# A Helical Minibinder for a HigA Antidote Protein

Our target is a HigA family addiction module antidote protein from Pseudomonadota. The site we are looking at combines an N-terminal loop, a helix bearing acidic side chains, and a short, glycine-containing loop that leads into a long helix.

Here is the target: MTMYNPPHPGEALRLDVLPALGISLDALAAHLGYSARRLRQVVNCHAPIRAALAHRLELAGLGTARQYLAEQQAWSLWQARQRPHLPIAPLYQSSFTRPAR

And here is our starting binder, 69 residues long: MELTPEERERRRRLAREAFERYEKIVDRLEELARRVLEMDPEELREQMTRLRREAFAAYRERMELLAPA

Co-folded model of the target and the binder:
């Protein structure tokens, strides 16, 4: 079965950002003041983009933190759905949207 | 070459317009991200990949219009 996950935000860095800049991953990491090792894990889609990296990418003019975190949110939620777990029943309780009972 | 004041203002206006398109694309990305568990995964991946590329193009256009000559 074909994998249907949303794109990891590291794909944007690998396929769009780095090629457009024409620089190496190590050069980008140096410019951002970010660990090249950590950045490589993100670019290879093995680690999430967290707020610190997203903010540095925004300051560098490579997109907004908002954009990167939105992509990360979609990927992370889809991954969580794929993990097996025991059934979880809702803990819903609300008296404000229903007639009194 | 140096830009006239009018050419500089035109580039700033075009950059602003490109950023507005970019922001609308990001709004759409956030909407899809909030509904990722409710959509067909294949369609979701296709839409998000297309929007990512469109967003990058619009953001790059903005940055190029703002860059020094």
């Amino acid at each position: 079965m074909t994998m249907y996950n949303p794109p990891h935000p590291g794909e944007a860095l690998r396929l769009d950002v780095l090629p457009a800049l024409g620089i190496s991953l190590d050069a980008l990491a140096a410019h951002l003041g970010y660990s090249a090792r950590r950045l490589r894990q993100v670019v290879n889609c093995h680690a999430p983009i967290r707020a610190a990296l997203a903010h540095r990418l925004e300051l560098a003019g490579l997109g907004t933190a908002r954009q990167y975190l939105a992509e990360q949110q979609a990927w992370s939620l889809w991954q969580a759905r794929q993990r097996p777990h025991l059934p979880i029943a809702p803990l819903y309780q609300s008296s404000f949207t229903r007639p009194a009972r | 070459m140096e830009l006239t004041p009018e050419e500089r203002e035109r580039r700033r206006r075009l950059a602003r317009e490109a950023f507005e398109r970019y922001e609308k694309i990001v709004d759409r990305l956030e909407e899809l991200a909030r509904r990722v568990l409710e959509m067909d995964p294949e369609e979701l991946r296709e839409q998000m990949t297309r929007l990512r590329r469109e967003a990058f193009a619009a953001y790059r256009e903005r940055m190029e219009l703002l860059a020094p000559a």

Every structure and outcome that follows is a prediction, with no affinity measurement behind it.

The binder's first helix lies along the target's long helix, while its second runs from the N-terminal loop, past the acidic patch, to the short loop. Each step makes substitutions in the best design so far, which we call the parent sequence.

## Along the two binder helices

In step 1, the p.Glu30Phe variant of the binder is predicted to lose a great deal of affinity. Binder Glu30 rests against target Arg66 and forms a salt bridge with it. Phenylalanine adds bulk and removes the complementary charge. That may explain the loss, though the variant cannot be placed reliably on the target.

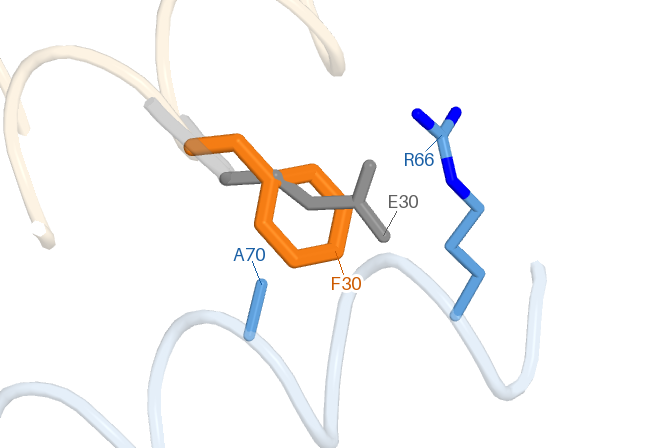
Binder p.Glu30Phe beside target Arg66 and Ala70, with the old side chain gray, the new one orange and target residues blue. Only one of the repeated predictions is pictured each time, with dashes for its possible hydrogen bonds; the description keeps to bonds found in a majority of the models.

Against the target, step 2's p.Glu30Ile + p.Leu44Met + p.Arg45Ser variant is predicted to perform worse than the parent sequence. Glu30's charge goes again, and binder Leu44, which sits on target Pro6, becomes more flexible. Serine is probably too short to replace binder Arg45, which reaches both the backbone of target Asn5 and the carboxylate of Glu11. No trustworthy complex emerges, and we cannot separate these effects.

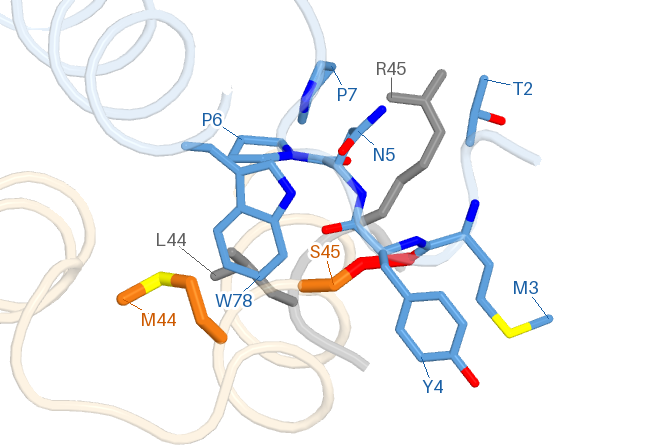
Binder p.Arg45Ser and p.Leu44Met beside target Thr2 through Pro7 and Trp78.

In step 3, p.Leu37Met + p.Phe56Ile + p.Arg60Glu is expected to render the binder far less potent at binding the target. In the parent sequence, Leu37 meets target Arg81, Phe56 covers target Asp16, Val17 and Ala20, and Arg60 only grazes that alanine. Losing the broad aromatic ring may matter, but the variant's position is too uncertain to tell us.

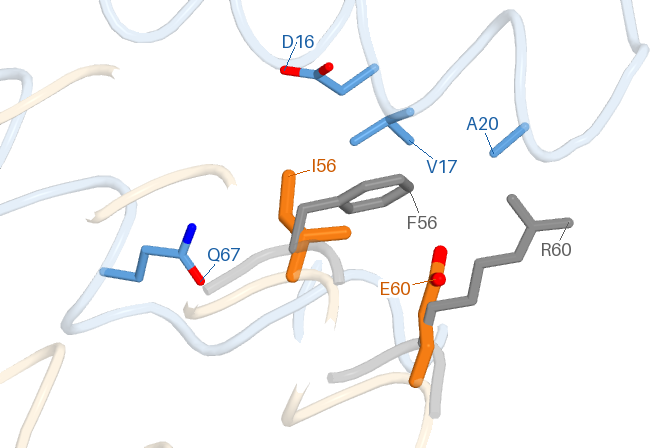
Binder p.Phe56Ile and p.Arg60Glu near target Asp16, Val17, Ala20 and Gln67.

In terms of predicted binding, step 4's p.Arg53Pro is a setback relative to the parent sequence. Binder Arg53 brushes target Asp16, whereas proline makes no lasting contact. The likelier cost lies in the backbone, since proline lacks the amide hydrogen that a helix needs.

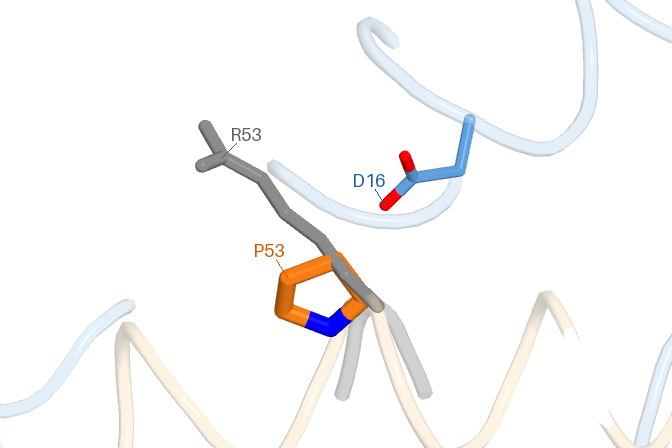
Binder p.Arg53Pro near target Asp16.

Step 5 is p.Ala55Leu, and judged against the parent sequence, its modelled hold on the target is looser. Leucine settles against target Gln67, which alanine hardly reaches. Elsewhere, however, binder Tyr22 and Leu37 lose hydrogen bonds to target Thr64 and Arg81, and binder Glu42 leaves target Tyr4. The extra bulk may shift the whole binder.

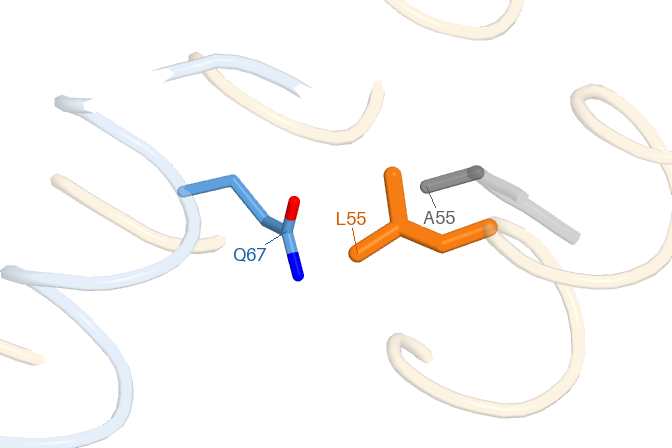
Binder p.Ala55Leu near target Gln67.

## The target's loops and their neighbors

In step 6, the p.Glu42Arg variant gains predicted affinity. Binder Glu42 lies against target Tyr4; arginine keeps that contact and adds a hydrogen bond. Its long chain and flat, positively charged tip plausibly suit a tyrosine better than a carboxylate does. This variant becomes the parent sequence.

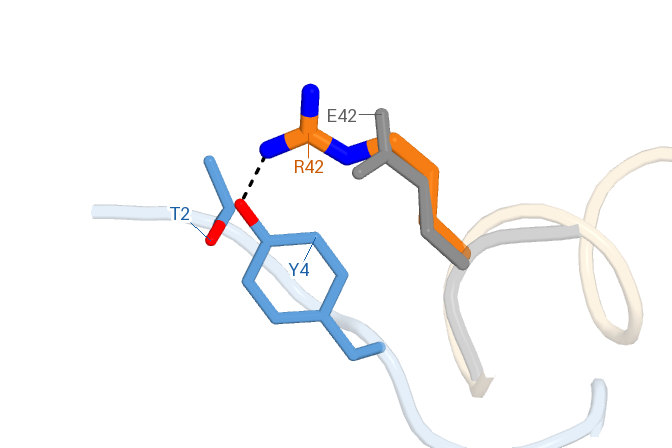
Binder p.Glu42Arg beside target Thr2 and Tyr4.

Step 7's p.Arg8Lys + p.Pro41Gly + p.Tyr59Phe variant is computed to perform worse against the target than the parent sequence. Binder position 8 stays outside the interface. Glycine gives up most of Pro41's contact with target Tyr4 and Trp78, while phenylalanine at 59 keeps target Gly61 and Gly63 but loses Leu62. New contacts from binder Val36 and Leu37 apparently do not compensate.

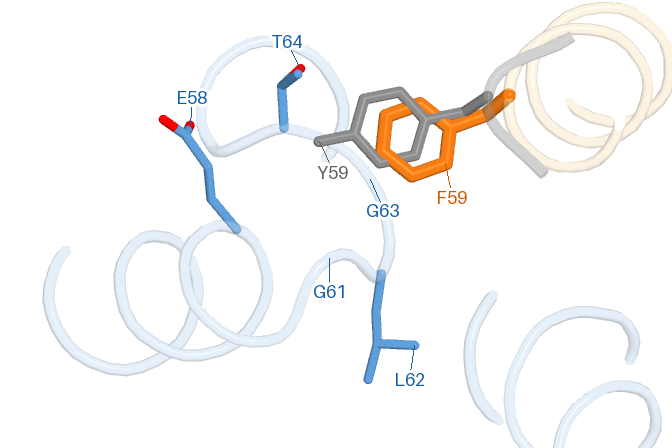
Binder p.Tyr59Phe beside target Glu58 and Gly61 through Thr64.

In step 8, p.Tyr22Asn + p.Leu29Met + p.Tyr59Met is predicted to render the binder far more potent at binding the target. Asparagine surrenders binder Tyr22's hydrogen bonds to target Thr64 and Gln67. Met29 nestles against target Gln67 and Glu71, which leucine only skims, and Met59 meets target Thr64 in place of Gly61 through Gly63.

Notice also that binder Met48 now contacts target Glu71, and binder Arg52 forms a salt bridge with it. Removing two bulky rings may let the helices seat better, although no single substitution can take the credit. We carry all three forward.

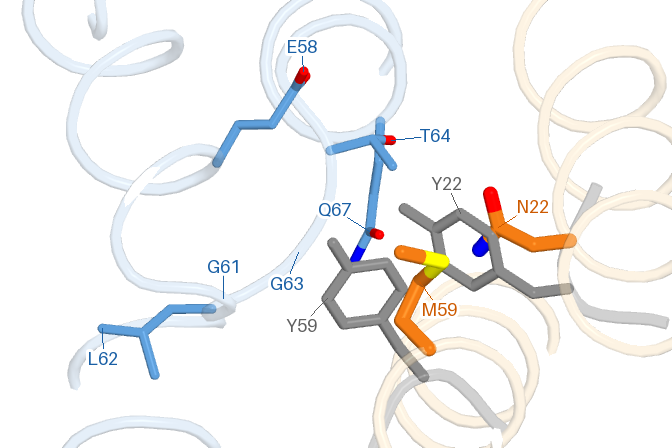
Binder p.Tyr59Met and p.Tyr22Asn around target Glu58, Gly61 through Thr64, and Gln67.

## The central patch and its flanks

For predicted binding, step 9's p.Met29Ser + p.Leu37Asn + p.Phe56Tyr is a move backward from the parent sequence. Serine exchanges methionine's packing for a hydrogen bond to target Gln67. Asparagine loses target Leu77 and the backbone hydrogen bond to Arg81. Tyrosine retains only target Val17 and Leu62 from binder Phe56's broad footprint. The new hydrogen bonds seem a poor trade for so much packing.

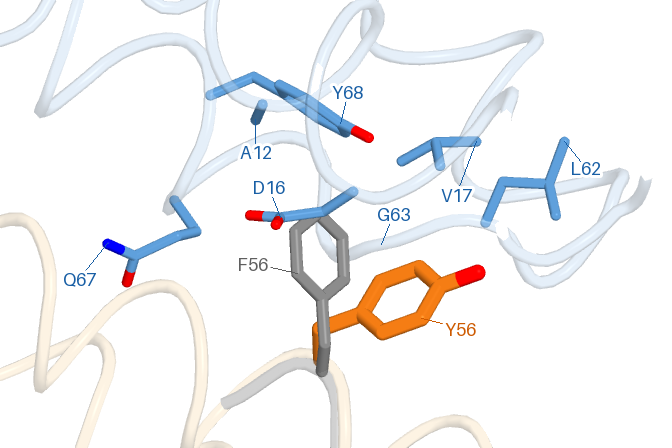
Binder p.Phe56Tyr among target Ala12, Asp16, Val17, Leu62, Gly63, Gln67 and Tyr68.

Step 10 brings p.Val26Asp + p.Arg42Trp + p.Arg45Thr, whose computed hold is far looser than that of the parent sequence. With no dependable placement, we can reason only from the old contacts. Aspartate puts charge where binder Val26 lies against target Arg66 and Gln67, and tryptophan changes the partner of target Tyr4. Threonine probably cannot span target Asn5 and Glu11 as Arg45 does.

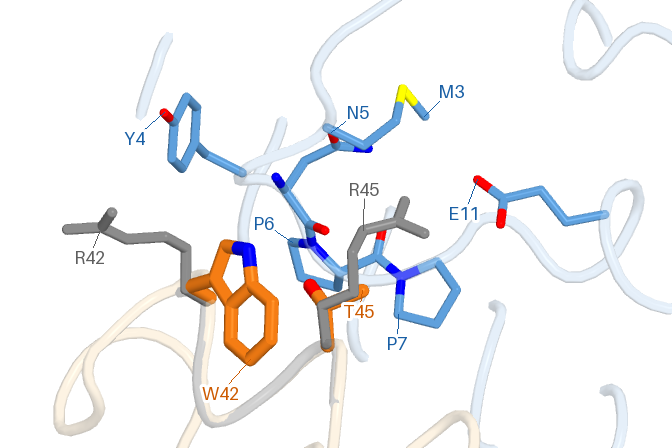
Binder p.Arg45Thr and p.Arg42Trp, overlaid on the parent sequence's pose, near target Met3 through Pro7 and Glu11.

In step 11, the p.Met29Ser + p.Arg52Lys + p.Ala55Gln variant loses predicted affinity heavily. Lysine keeps binder Arg52's salt bridge to target Glu71 but drops the one to Asp16, perhaps because its compact tip cannot serve both acids. Serine again replaces packing with a hydrogen bond to target Gln67. Glutamine reaches target Gly63 and Gln67 and bonds to Thr64, so added contacts alone do not ensure a better design.

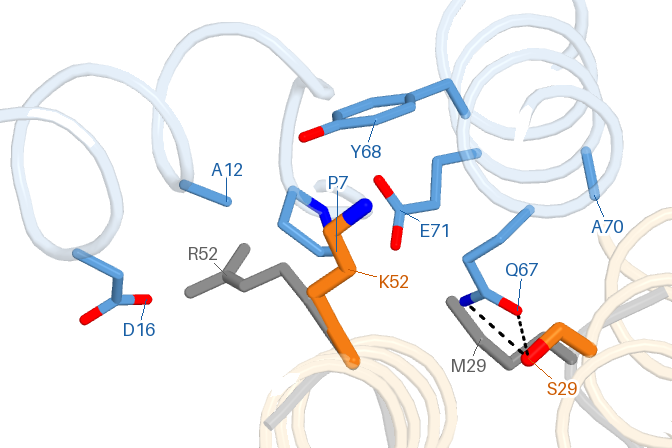
Binder p.Arg52Lys and p.Met29Ser among target residues including Asp16, Gln67, Tyr68 and Glu71.

Against the target, step 12's p.Asp27Tyr + p.Glu30Trp + p.Arg45Ile variant is expected to perform far worse than the parent sequence. Both salt bridges to target Arg66 disappear, although tryptophan finds target Leu69, Ala70 and Gln73. Isoleucine touches target Tyr4 and Asn5 without arginine's hydrogen bond or its bridge to Glu11. Binder Arg52 also loses its bridge to target Asp16. Hydrophobic contact appears unable to replace this charged network.

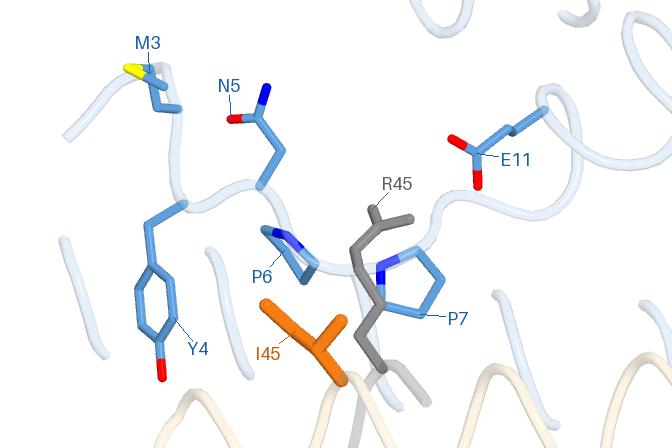
Binder p.Arg45Ile beside target Met3 through Pro7 and Glu11.

## Around the rim of the interface

In step 13, p.Pro41Gly + p.Leu44Ala + p.Met63Gln is predicted to make the binder more potent at binding the target. Glycine and alanine only graze target Tyr4 and Pro6, where their predecessors sit snugly, and glutamine makes a faint new contact with target Gly61. Meanwhile, binder Arg45 gains packing against target Pro6, and binder Arg52 against target Glu11.

Smaller side chains may give those arginines room to settle. Yet p.Pro41Gly also appears in the unfavorable step 7, so its own effect is unclear. All three substitutions join the parent sequence.

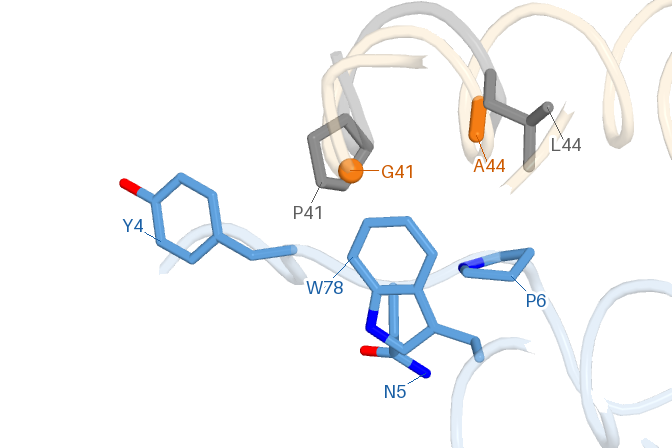
Binder p.Pro41Gly and p.Leu44Ala near target Tyr4, Asn5, Pro6 and Trp78.

In terms of computed binding, step 14's p.Phe19Trp + p.Asn22Thr + p.Asp27Ala is neither a gain nor a loss. Tryptophan gives binder position 19 a new contact with target Thr64, which position 22 still only brushes. Alanine gives up a salt bridge to target Arg66. These effects may cancel, or each may be small. The parent sequence stays.

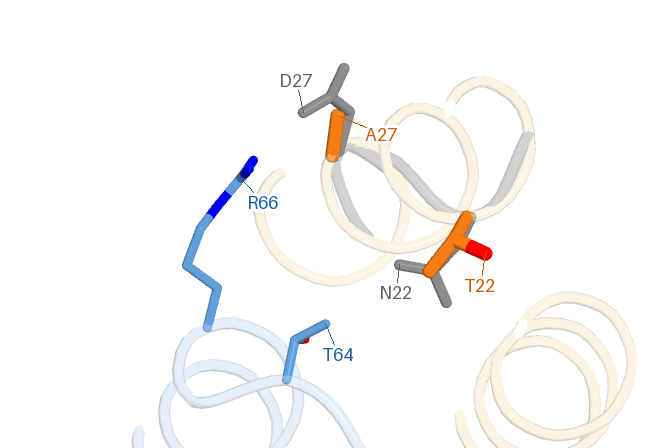
Binder p.Asp27Ala and p.Asn22Thr near target Thr64 and Arg66.

With p.Phe19Trp + p.Asp27Ala + p.Thr49Val in step 15, the modelled hold is neither firmer nor looser than that of the parent sequence. We see the same exchange at binder positions 19 and 27, and valine fits more closely against target Pro7 than threonine does. Perhaps Asp27 is dispensable here because binder Glu30 still pairs with target Arg66. Nothing is carried forward.

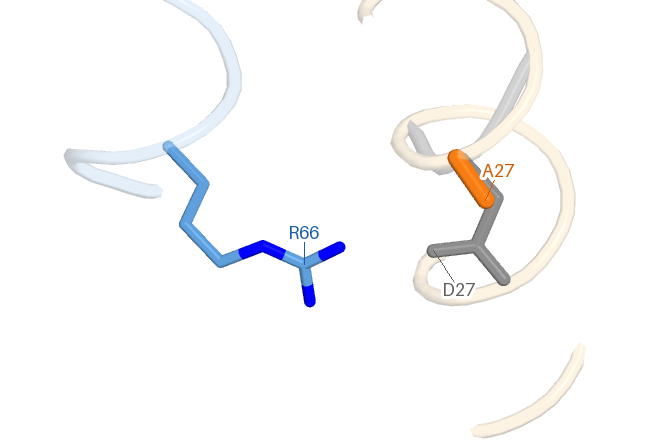
Binder p.Asp27Ala beside target Arg66.

In step 16, the p.Met59Phe variant keeps its predicted affinity. The ring lies across target Gly61, Gly63 and Thr64, a loop that methionine now scarcely reaches. Contacts elsewhere shift both ways: binder Arg52 gains a salt bridge to target Glu11, for example, while binder Met29 leaves target Glu71. The trade seems even, and we keep methionine.

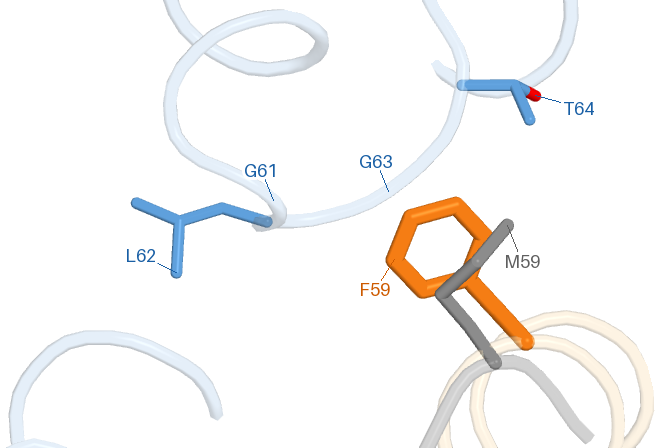
Binder p.Met59Phe beside target Gly61 through Thr64.

Step 17's p.Leu3Phe variant is predicted to perform on par with the parent sequence. Neither side chain at this binder loop position steadily touches the target, which fits the neutral result. Leucine stays.

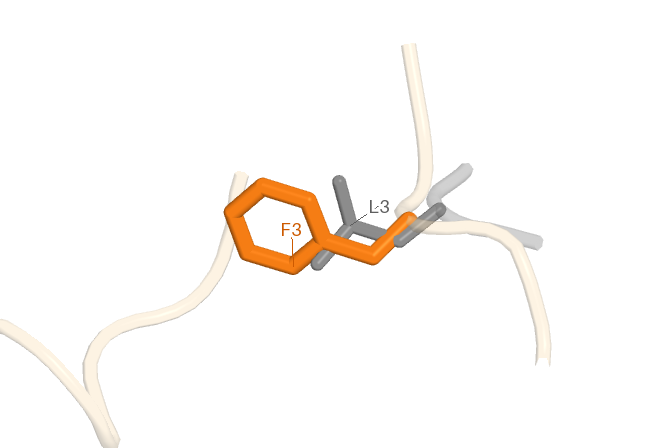
Binder p.Leu3Phe, with no target residue close enough to draw.

In step 18, p.Asp27Arg + p.Val36Met + p.Leu37Glu is expected to leave the binder far less potent at binding the target. Arginine replaces a salt bridge with a like charge near target Arg66. Methionine keeps target Pro6 but trades Ala74 and Leu77 for Trp78. Glutamate still touches target Arg81, but loses the backbone hydrogen bond and the packing against Leu77 and Trp78. Charge repulsion and poorer hydrophobic coverage may both contribute.

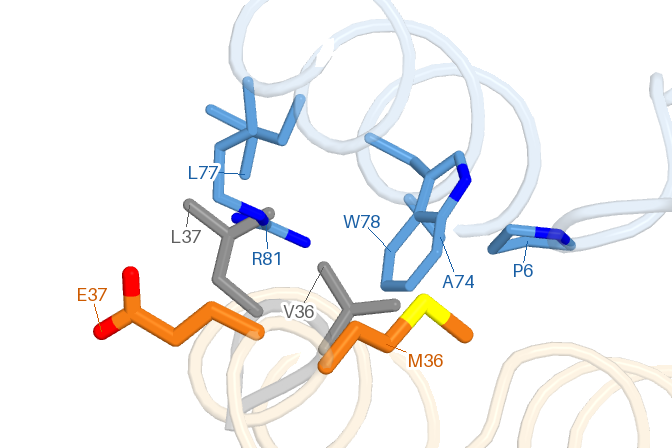
Binder p.Val36Met and p.Leu37Glu among target Pro6, Ala74, Leu77, Trp78 and Arg81.

## The interface as a whole

Our best design is the one from step 13: MELTPEERERRRRLAREAFERNEKIVDRMEELARRVLEMDGREAREQMTRLRREAFAAMRERQELLAPA

It carries p.Tyr22Asn + p.Leu29Met + p.Pro41Gly + p.Glu42Arg + p.Leu44Ala + p.Tyr59Met + p.Met63Gln. Its interface is modelled with confidence, and its predicted binding is far better than at the start.

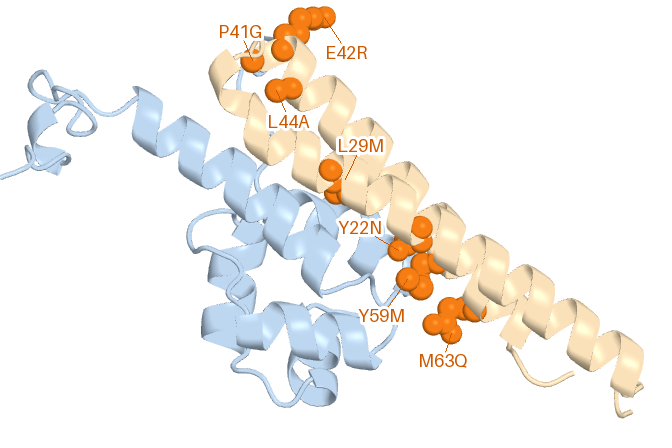
The final complex, with the target pale blue, the binder pale orange and side chains that differ from the start as orange spheres.

So what does this target want? On the binder's second helix, the predictions favor arginines: Arg42 against target Tyr4, Arg45 linking the target's Asn5 backbone to Glu11, and Arg52 between target Asp16 and Glu71. Only Arg42's benefit is isolated by a single substitution. Alongside them, binder Met48 covers target Pro7 and Glu71, and Phe56 spreads over target Ala12, Asp16, Val17 and Gln67.

On the first helix, they favor an acid facing target Arg66, especially at binder position 30. They also favor a nonpolar stripe of binder Val26, Met29, Ala33, Val36 and Leu37, following the target's long helix toward Leu77 and Trp78. At the rim, smaller side chains at binder positions 22, 41 and 44 do well in the combinations we keep.

The predictions argue against proline at binder position 53 and extra bulk at 55. They also disfavor combinations that remove Arg45 or Arg52, or that put polar side chains into the nonpolar stripe.